# Side-chain substitutions in a minibinder against a bacterial Fe-S oxidoreductase

The target was a bacterial Fe-S oxidoreductase, or possibly one domain of it.

Target sequence: MAAKEVLCVRCAGKGKTCCQGTEVYVTLGDVGRICRQTGATHFTELAPVFNPVYSDQSHDPVWQAYVFRRDGRRRVLKRSPSGDCTFLTTTGCRLPMEVRPLVCRLFPFSYTSGGIGPEFDPGCPVSLLEPGESLIDALHMSPDQAHEWHRKLYEEILFDGDDYWPDLRLAI

Starting binder sequence: MSLEEKFEILKAAQNFLRALEKTLKEIQGEIFKSALEDEEEPSEEAKEAWEIWEKIYDGWIAMKSAWDKALEEFKKEVKEAQ

The predicted pose of the binder on its target:
Amino acid sequence: MAAKEVLCVRCAGKGKTCCQGTEVYVTLGDVGRICRQTGATHFTELAPVFNPVYSDQSHDPVWQAYVFRRDGRRRVLKRSPSGDCTFLTTTGCRLPMEVRPLVCRLFPFSYTSGGIGPEFDPGCPVSLLEPGESLIDALHMSPDQAHEWHRKLYEEILFDGDDYWPDLRLAI
Amino acid sequence: MSLEEKFEILKAAQNFLRALEKTLKEIQGEIFKSALEDEEEPSEEAKEAWEIWEKIYDGWIAMKSAWDKALEEFKKEVKEAQ
Repeated sequence: MAAKEVLCVRCAGKGKTCCQGTEVYVTLGDVGRICRQTGATHFTELAPVFNPVYSDQSHDPVWQAYVFRRDGRRRVLKRSPSGDCTFLTTTGCRLPMEVRPLVCRLFPFSYTSGGIGPEFDPGCPVSLLEPGESLIDALHMSPDQAHEWHRKLYEEILFDGDDYWPDLRLAI
Repeated sequence: MSLEEKFEILKAAQNFLRALEKTLKEIQGEIFKSALEDEEEPSEEAKEAWEIWEKIYDGWIAMKSAWDKALEEFKKEVKEAQ
């Protein structure tokens, strides 16, 4: 156990986490890291958007253009019939932080290809924070680490795209 | 270096990155087959292949990022030369 319980561990103890009922995009890099580090199999699927909250990505054209395949599906973590992530345990995510999907590492930050925004996804239970405790500290995050994960996420998103190479003749 | 020479370098680098991207995508299915299709624990050779693929993938990501920046600088230089 960590000396201070990270917010995700506190959240898992209450049985209501962002790891339940969410649609988690994973890059090929995420797949490789999980496969290599854990030996897990059959943990992804290509799925269309089911919850409409994930449909409108107009505020993030890179996400809209590259995360979705031409048939509208994208690679997401498989869920159990109850909606739980296969990596969720009673003490939180069993994946080490450096193995977790990049979107999971960044949750609950808001972000686009342009950067990390100031607001947090309301699915993170701020009610579990101690008085005066910041969300960043409770998640054991650092801003520099979050910026590095954000950079890596958007670089890996571009690899997942079908055809995003510019016509260099237009640069002249 | 002339703008034309810089353009040819950017073009050659783009061709290289596109070829490497295609290769990485084509072999990913074979490398990750056991992890994606079941039924057996990955062999030690499969784990080593995954690690090599991941290192090359990380390298491609870094080179693509550098290439993107170089293209933006080139576009500015072309605009300034007009």

All structures described here, and all gains and losses in binding, were estimated by computation rather than measured.

## Trial 1: W53→V/K64→L/F74→M

The substitutions W53→V/K64→L/F74→M, all in the binder's second helix, were predicted to impair binding relative to the starting design. Binder W53 had rested against target F159, and binder K64 had lain along target Y164 and W165, while binder F74 had only grazed target A171. The variant could not be placed reliably, so its contacts were unknown. Shortening two side chains that met aromatic rings may have removed useful packing, although the three effects could not be separated. The starting sequence remained the working design.

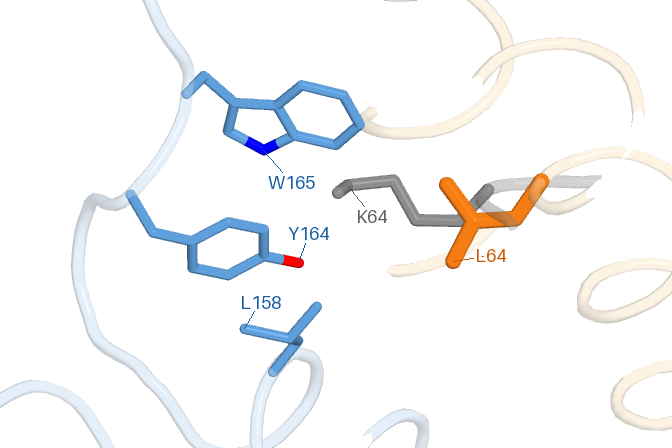
K64→L overlaid on the earlier pose near target L158, Y164 and W165, with the old side chain in gray, the new one in orange and target residues in blue. Throughout, dashed lines are the polar contacts of just the one model drawn; the text follows the consensus of the predictions, so the two can differ.

## Trial 2: D38→G/I61→A/S65→R

With D38→G/I61→A/S65→R, the modelled interaction became much stronger. In the binder's second helix, S65 had formed a hydrogen bond to target E155. Arginine made a salt bridge there and packed against both target E155 and R151, despite the positive charge of the latter. One turn away, binder I61 had contacted target E155 and E156, whereas alanine only brushed E155. In the binder's loop, G38 retained the backbone hydrogen bond to target H42.

Elsewhere, binder E41, P42 and K47 gained contacts with target G39, C35 and R36, respectively. Binder A35 and E37 lost their backbone hydrogen bonds to target H42. The new charge pair was a plausible source of the gain, but this trial alone did not isolate it. All three substitutions entered the working design.

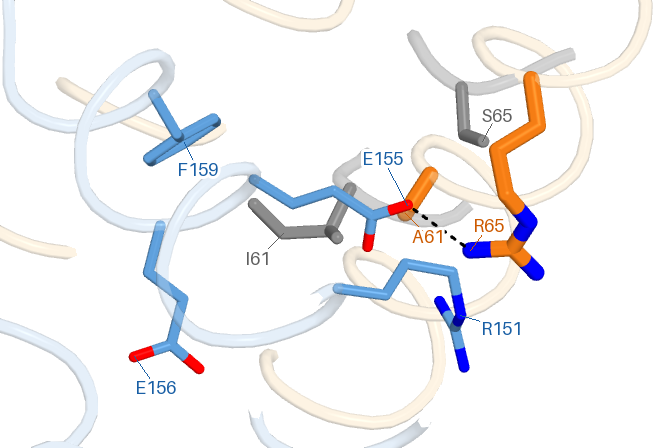
S65→R and I61→A beside target R151, E155, E156 and F159.

## Trial 3: F32→L/R65→L/L71→R

The variant F32→L/R65→L/L71→R was far inferior to the working design by the score. Binder F32, in the first helix, had covered target G32, and binder R65 had paired with target E155, but neither leucine held a lasting contact. Binder L71, in the second helix, had met target L168. The binder now adopted a different pose, in which R71 lay against target F159 and hydrogen-bonded to the backbone of F159 and G161. Losing a salt bridge while putting a charge at a nonpolar contact probably disfavored the earlier arrangement. None of the substitutions was kept.

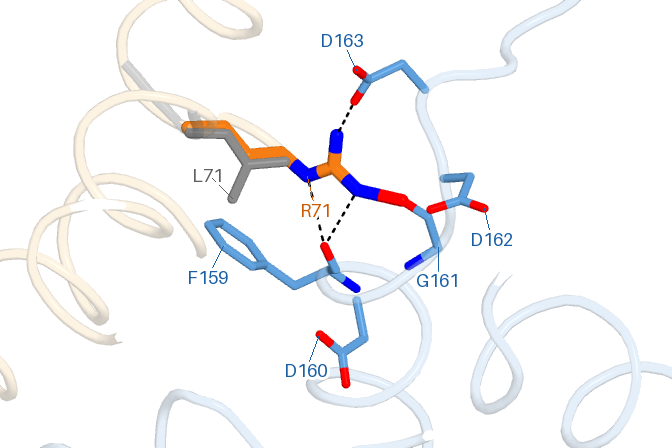
L71→R near target F159, D160, G161, D162 and D163, with the earlier binder superimposed on the variant's pose.

## Trial 4: W53→E

On its own, W53→E was expected to reduce affinity sharply. The binder's tryptophan had packed against target F159, and glutamate found no consistent partner. A small, charged carboxylate is costly to shield from water and cannot replace the broad face of an indole ring, which suggested that this site needed nonpolar bulk. The working design kept W53.

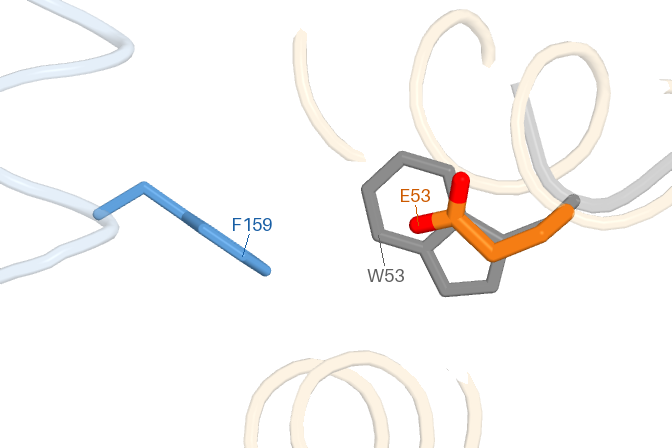
W53→E next to target F159.

## Trial 5: F32→L/A35→G/L71→F

The combination F32→L/A35→G/L71→F outperformed the working design in silico. Where binder L71 had reached only target L168, phenylalanine spanned P166, L168 and A171. Binder residue 32 exchanged its contact with target G32 for one with target L28, and binder residue 35 stayed in marginal contact with target C35 and T41. Binder W60 lost its packing against target W165.

Fuller coverage of a nonpolar patch by the new ring was a reasonable explanation, though no substitution was tested alone. F32→L had also appeared in trial 3, a reminder that a group's outcome need not apply to each member. All three were carried forward.

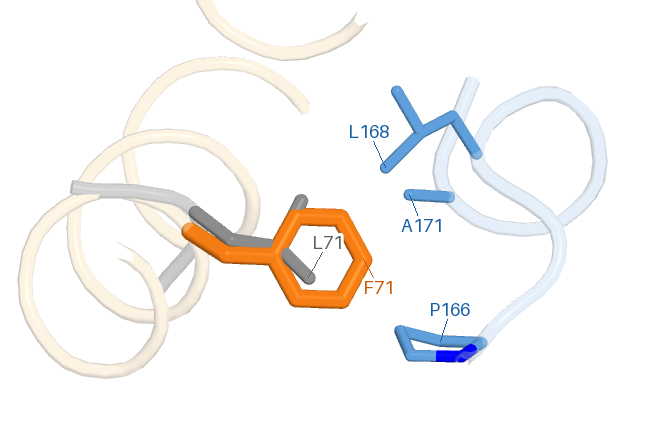
L71→F with target P166, L168 and A171.

## Trial 6: R18→W/K25→L/W50→Q

Introducing R18→W/K25→L/W50→Q was predicted to impair binding severely. In the binder's first helix, R18 had leaned on target W165, while K25 had packed against target F159 and hydrogen-bonded to the backbone of F159 and G161. In the binder's second helix, W50 had covered target G32 and R36. No dependable model of the new complex emerged. Leucine's side chain cannot donate hydrogen bonds, which offered one possible cause among several. The working design was unchanged.

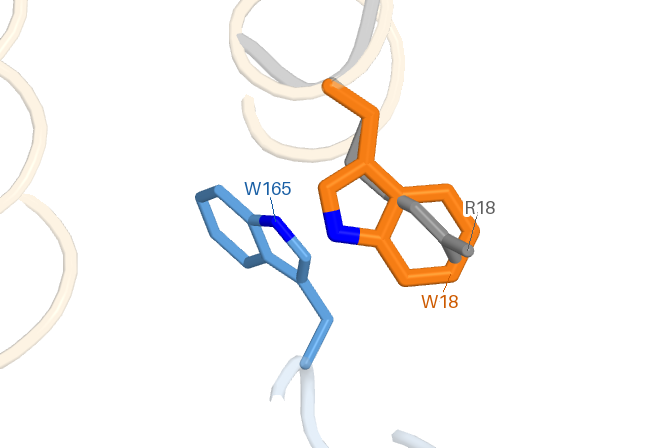
R18→W overlaid on the earlier pose beside target W165.

## Trial 7: L17→I/E54→L/K75→S

The modelled interaction grew weaker with L17→I/E54→L/K75→S. Binder residue 17, in the first helix, touched target W165 as either isomer. In the second helix, binder E54 gave up its salt bridge to target R36, and leucine instead lay against target G32, R33 and R36. Binder K75 had reached target A171, which serine no longer did.

Other contacts were rearranged: binder W50 gained target C35, for example, while binder L32 and L36 parted from target L28 and V31. Nonpolar packing may have been an incomplete replacement for charge pairing beside two arginines, but the other losses could also have mattered. The variant was set aside.

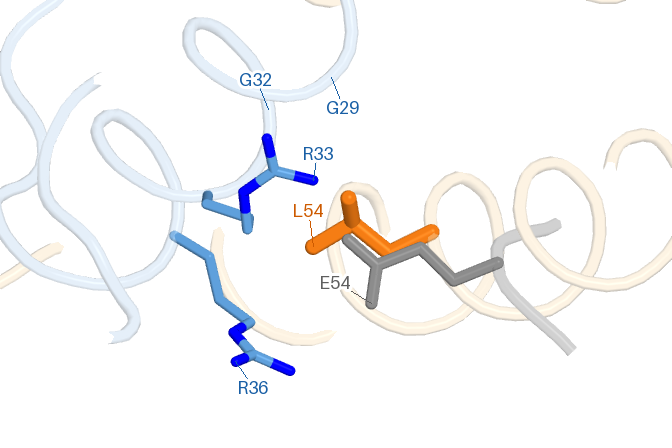
E54→L facing target G29, G32, R33 and R36.

## Trial 8: L36→M/E41→V/E54→G

The variant L36→M/E41→V/E54→G greatly underperformed the working design in silico. Binder L36, late in the first helix, had contacted target V31, binder E41 had met target G39, and binder E54 had paired with target R36. The variant's position on the target was uncertain, so no new contacts could be assigned. Glycine removed the charge at position 54 and may also have loosened the binder's helix. The substitutions were not retained.

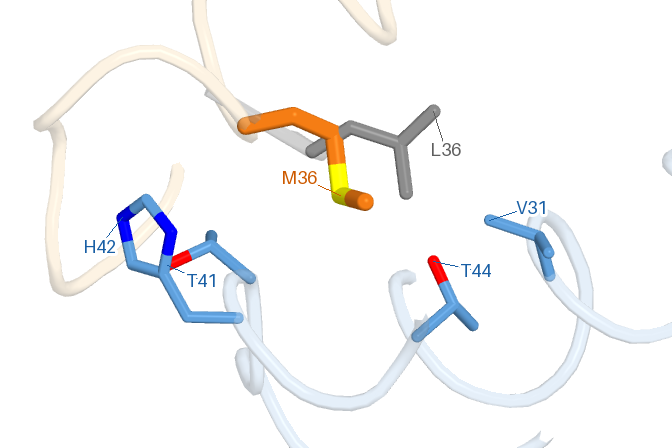
L36→M near target V31, T41, H42 and T44.

## Trial 9: E54→R

The charge reversal E54→R was expected to reduce affinity greatly. The binder's glutamate had formed a salt bridge with target R36, and the arginine variant had no well-defined binding mode. Repulsion from target R36 and nearby R33 was a likely contributor. Together with the leucine and glycine variants, this result pointed to a preference for negative charge here, and E54 stayed in the working design.

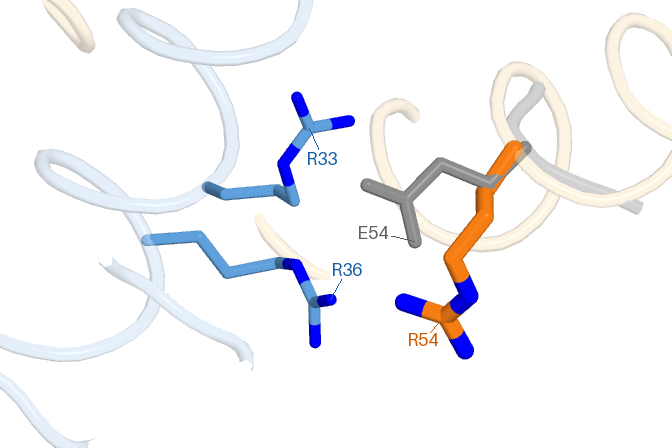
E54→R overlaid on the earlier pose beside target R33 and R36.

## Trial 10: L36→S/E40→N/A61→K

By the score, L36→S/E40→N/A61→K was inferior to the working design. Binder residue 36 traded nonpolar contact with target V31 for a backbone hydrogen bond to target T41, and binder loop residue 40 remained at the fringe of the interface. Binder K61 packed against target E155 and formed a salt bridge with E156, but it also approached the positive charges of target R33 and K152. Binder K25 and G38 lost hydrogen bonds to target G161 and H42, respectively. The lost contacts and nearby like charges may together have outweighed the new ion pair. The working design stood.

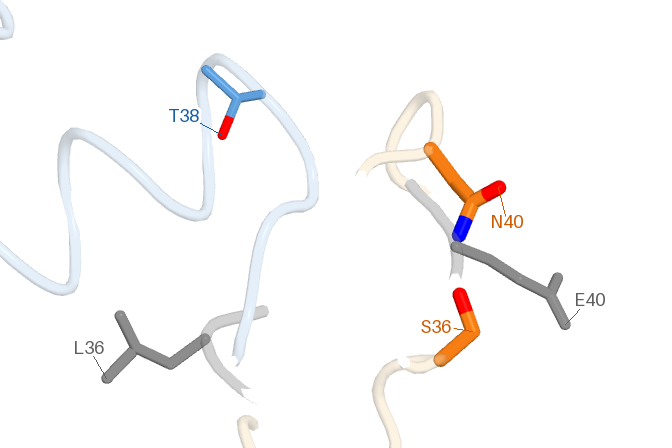
L36→S and E40→N with target T38, the earlier binder being superimposed on the variant's pose.

## Trial 11: K25→V

The single substitution K25→V made the modelled interaction much weaker. The binder's lysine had played two roles, packing against target F159 and donating hydrogen bonds to the backbone of target F159 and G161. The valine variant yielded no trustworthy placement. Like the leucine of trial 6, valine lacks both the reach and the terminal amino group of lysine, which probably accounted for the loss. K25 was retained.

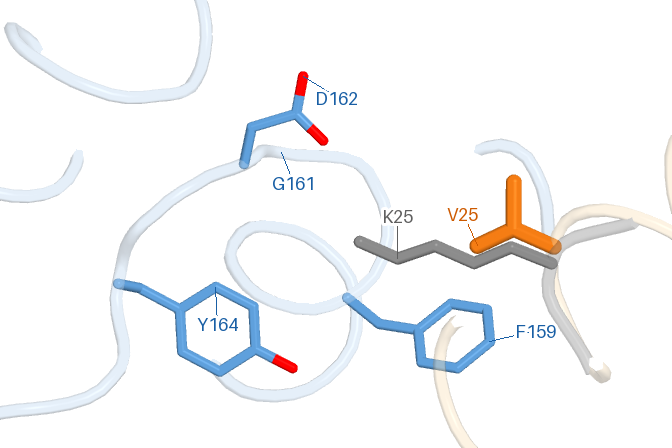
K25→V overlaid on the earlier pose near target F159, G161, D162 and Y164.

## Trial 12: K64→T

K64→T was predicted to impair binding by a wide margin. Binder K64 had stretched across target Y164 and W165, whereas threonine reached only W165. Binder E21 also lost its hydrogen bond and packing with target Y164, and binder F71 separated from target P166. A long side chain at position 64 thus appeared to help seat this target loop, a reading compatible with the leucine variant in trial 1. The lysine was kept.

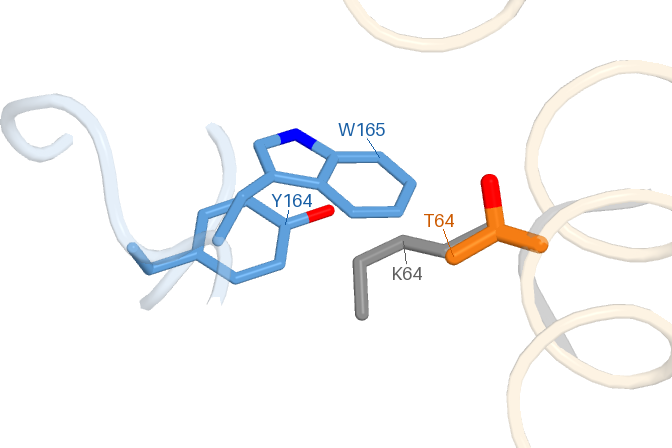
K64→T alongside target Y164 and W165.

## Trial 13: Q28→M/G35→A/R65→P

The set Q28→M/G35→A/R65→P proved far inferior by the score. In the first helix, binder M28 preserved the contact with target L28 and added target G32, while binder residue 35 still only skimmed target C35 and T41. Proline at binder position 65 lost the arginine's contacts with target R151 and E155, and binder E21 again parted from target Y164. Proline was the most plausible cause, since it both removed a salt bridge and lacked the backbone NH that a helix uses for hydrogen bonding. Nothing was carried forward.

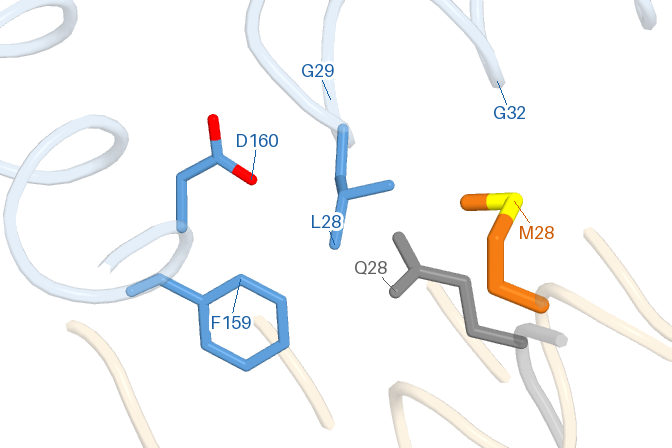
Q28→M among target L28, G29, G32, F159 and D160.

## Trial 14: R65→S

Restoring the starting residue through R65→S was expected to cause a large reduction in affinity. Binder R65 had packed against target R151 and formed a salt bridge with E155, and without it the binder could not be positioned with any certainty. This trial isolated one of the substitutions from trial 2 and indicated that the arginine mattered in its own right, presumably for its length and charge. It remained in the working design.

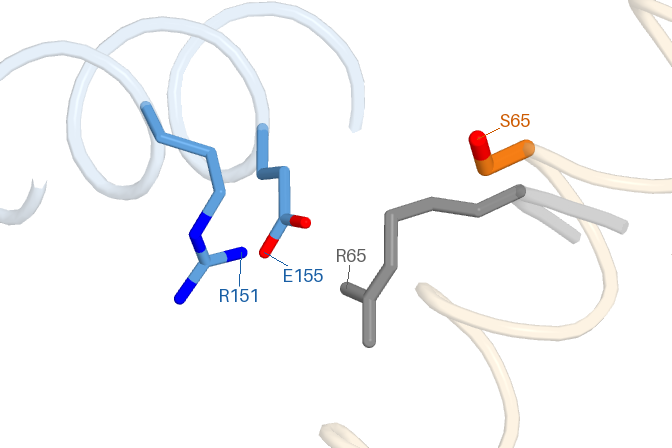
R65→S opposite target R151 and E155.

## Trial 15: E21→V/A61→K/R65→A

In silico, E21→V/A61→K/R65→A heavily underperformed the working design. Binder E21, in the first helix, had hydrogen-bonded to target Y164 and W165, but valine kept only the packing against target F159. Binder A65 made no persistent contact, and binder K61 took over the salt bridge to target E155. The pose shifted, and binder K25 left target F159 and G161 for target L28 and the backbone of D160. Supplying the positive charge from a neighboring helical turn apparently did not make up for the combined losses. The variant was dropped.

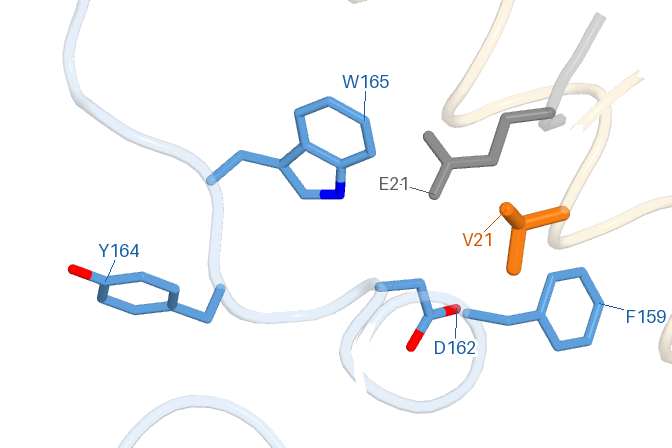
E21→V near target F159, D162, Y164 and W165.

## Trial 16: P42→F

The loop substitution P42→F was predicted to improve binding. The binder's proline had contacted target C35 and G39. Phenylalanine kept both contacts and extended to target R36, and its backbone formed a hydrogen bond with that of target G39. The gain may have come from the larger ring, from releasing the backbone from proline's constraints, or from both. The substitution joined the working design.

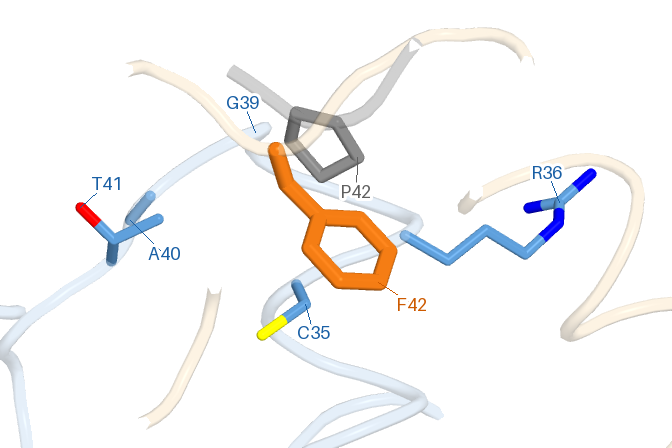
P42→F beside target C35, R36, G39, A40 and T41.

## The resulting design

The design from trial 16 ranked highest in the series and was far superior to the start by the score. It carried F32→L/A35→G/D38→G/P42→F/I61→A/S65→R/L71→F, and its interface was predicted with confidence.

Final binder sequence: MSLEEKFEILKAAQNFLRALEKTLKEIQGEILKSGLEGEEEFSEEAKEAWEIWEKIYDGWAAMKRAWDKAFEEFKKEVKEAQ

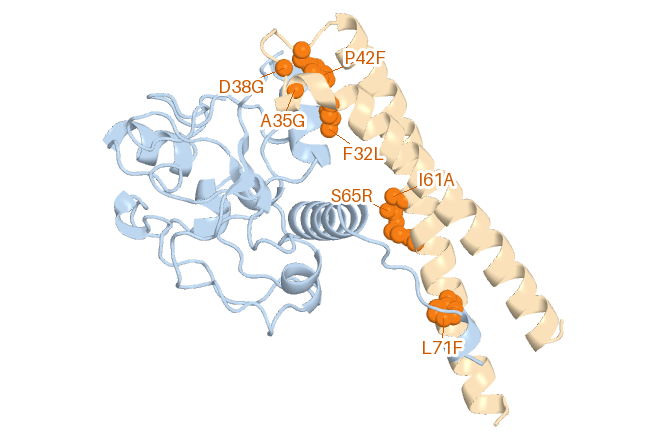
The whole final complex, with the target in pale blue, the binder in pale orange and the side chains that differ from the start as orange spheres.

## What the predictions favored

Around target F159 and the loop through W165, the predictions favored aromatic bulk at binder position 53 and long lysine side chains at positions 25 and 64. A single substitution at any of these carried a large predicted cost. Binder E21 added hydrogen bonding to the same loop, though it was changed only in combination. The adjoining nonpolar patch of target P166, L168 and A171 accommodated binder F71, also supported only as part of a group, beside the untested binder W67.

The target's charged helical surfaces favored complementary partners: glutamate at binder position 54 and arginine at position 65, the latter facing target E155. In the final model, binder E54 paired with target R33 and binder E51 with target R36. Nearby, phenylalanine was preferred to proline at binder position 42, against target C35, R36 and G39. Binder L32 and L36 covered target L28 and V31, although their separate contributions were not established.

The changes to avoid, according to the predictions, were shortening binder K25, K64 or R65, replacing W53 with a small or acidic residue, and reversing the charge of E54. With less certainty, variants carrying lysine at binder position 61 or arginine at position 71 were also disfavored. Both residues formed new polar contacts, yet those variants lost established interactions and were predicted to bind more weakly.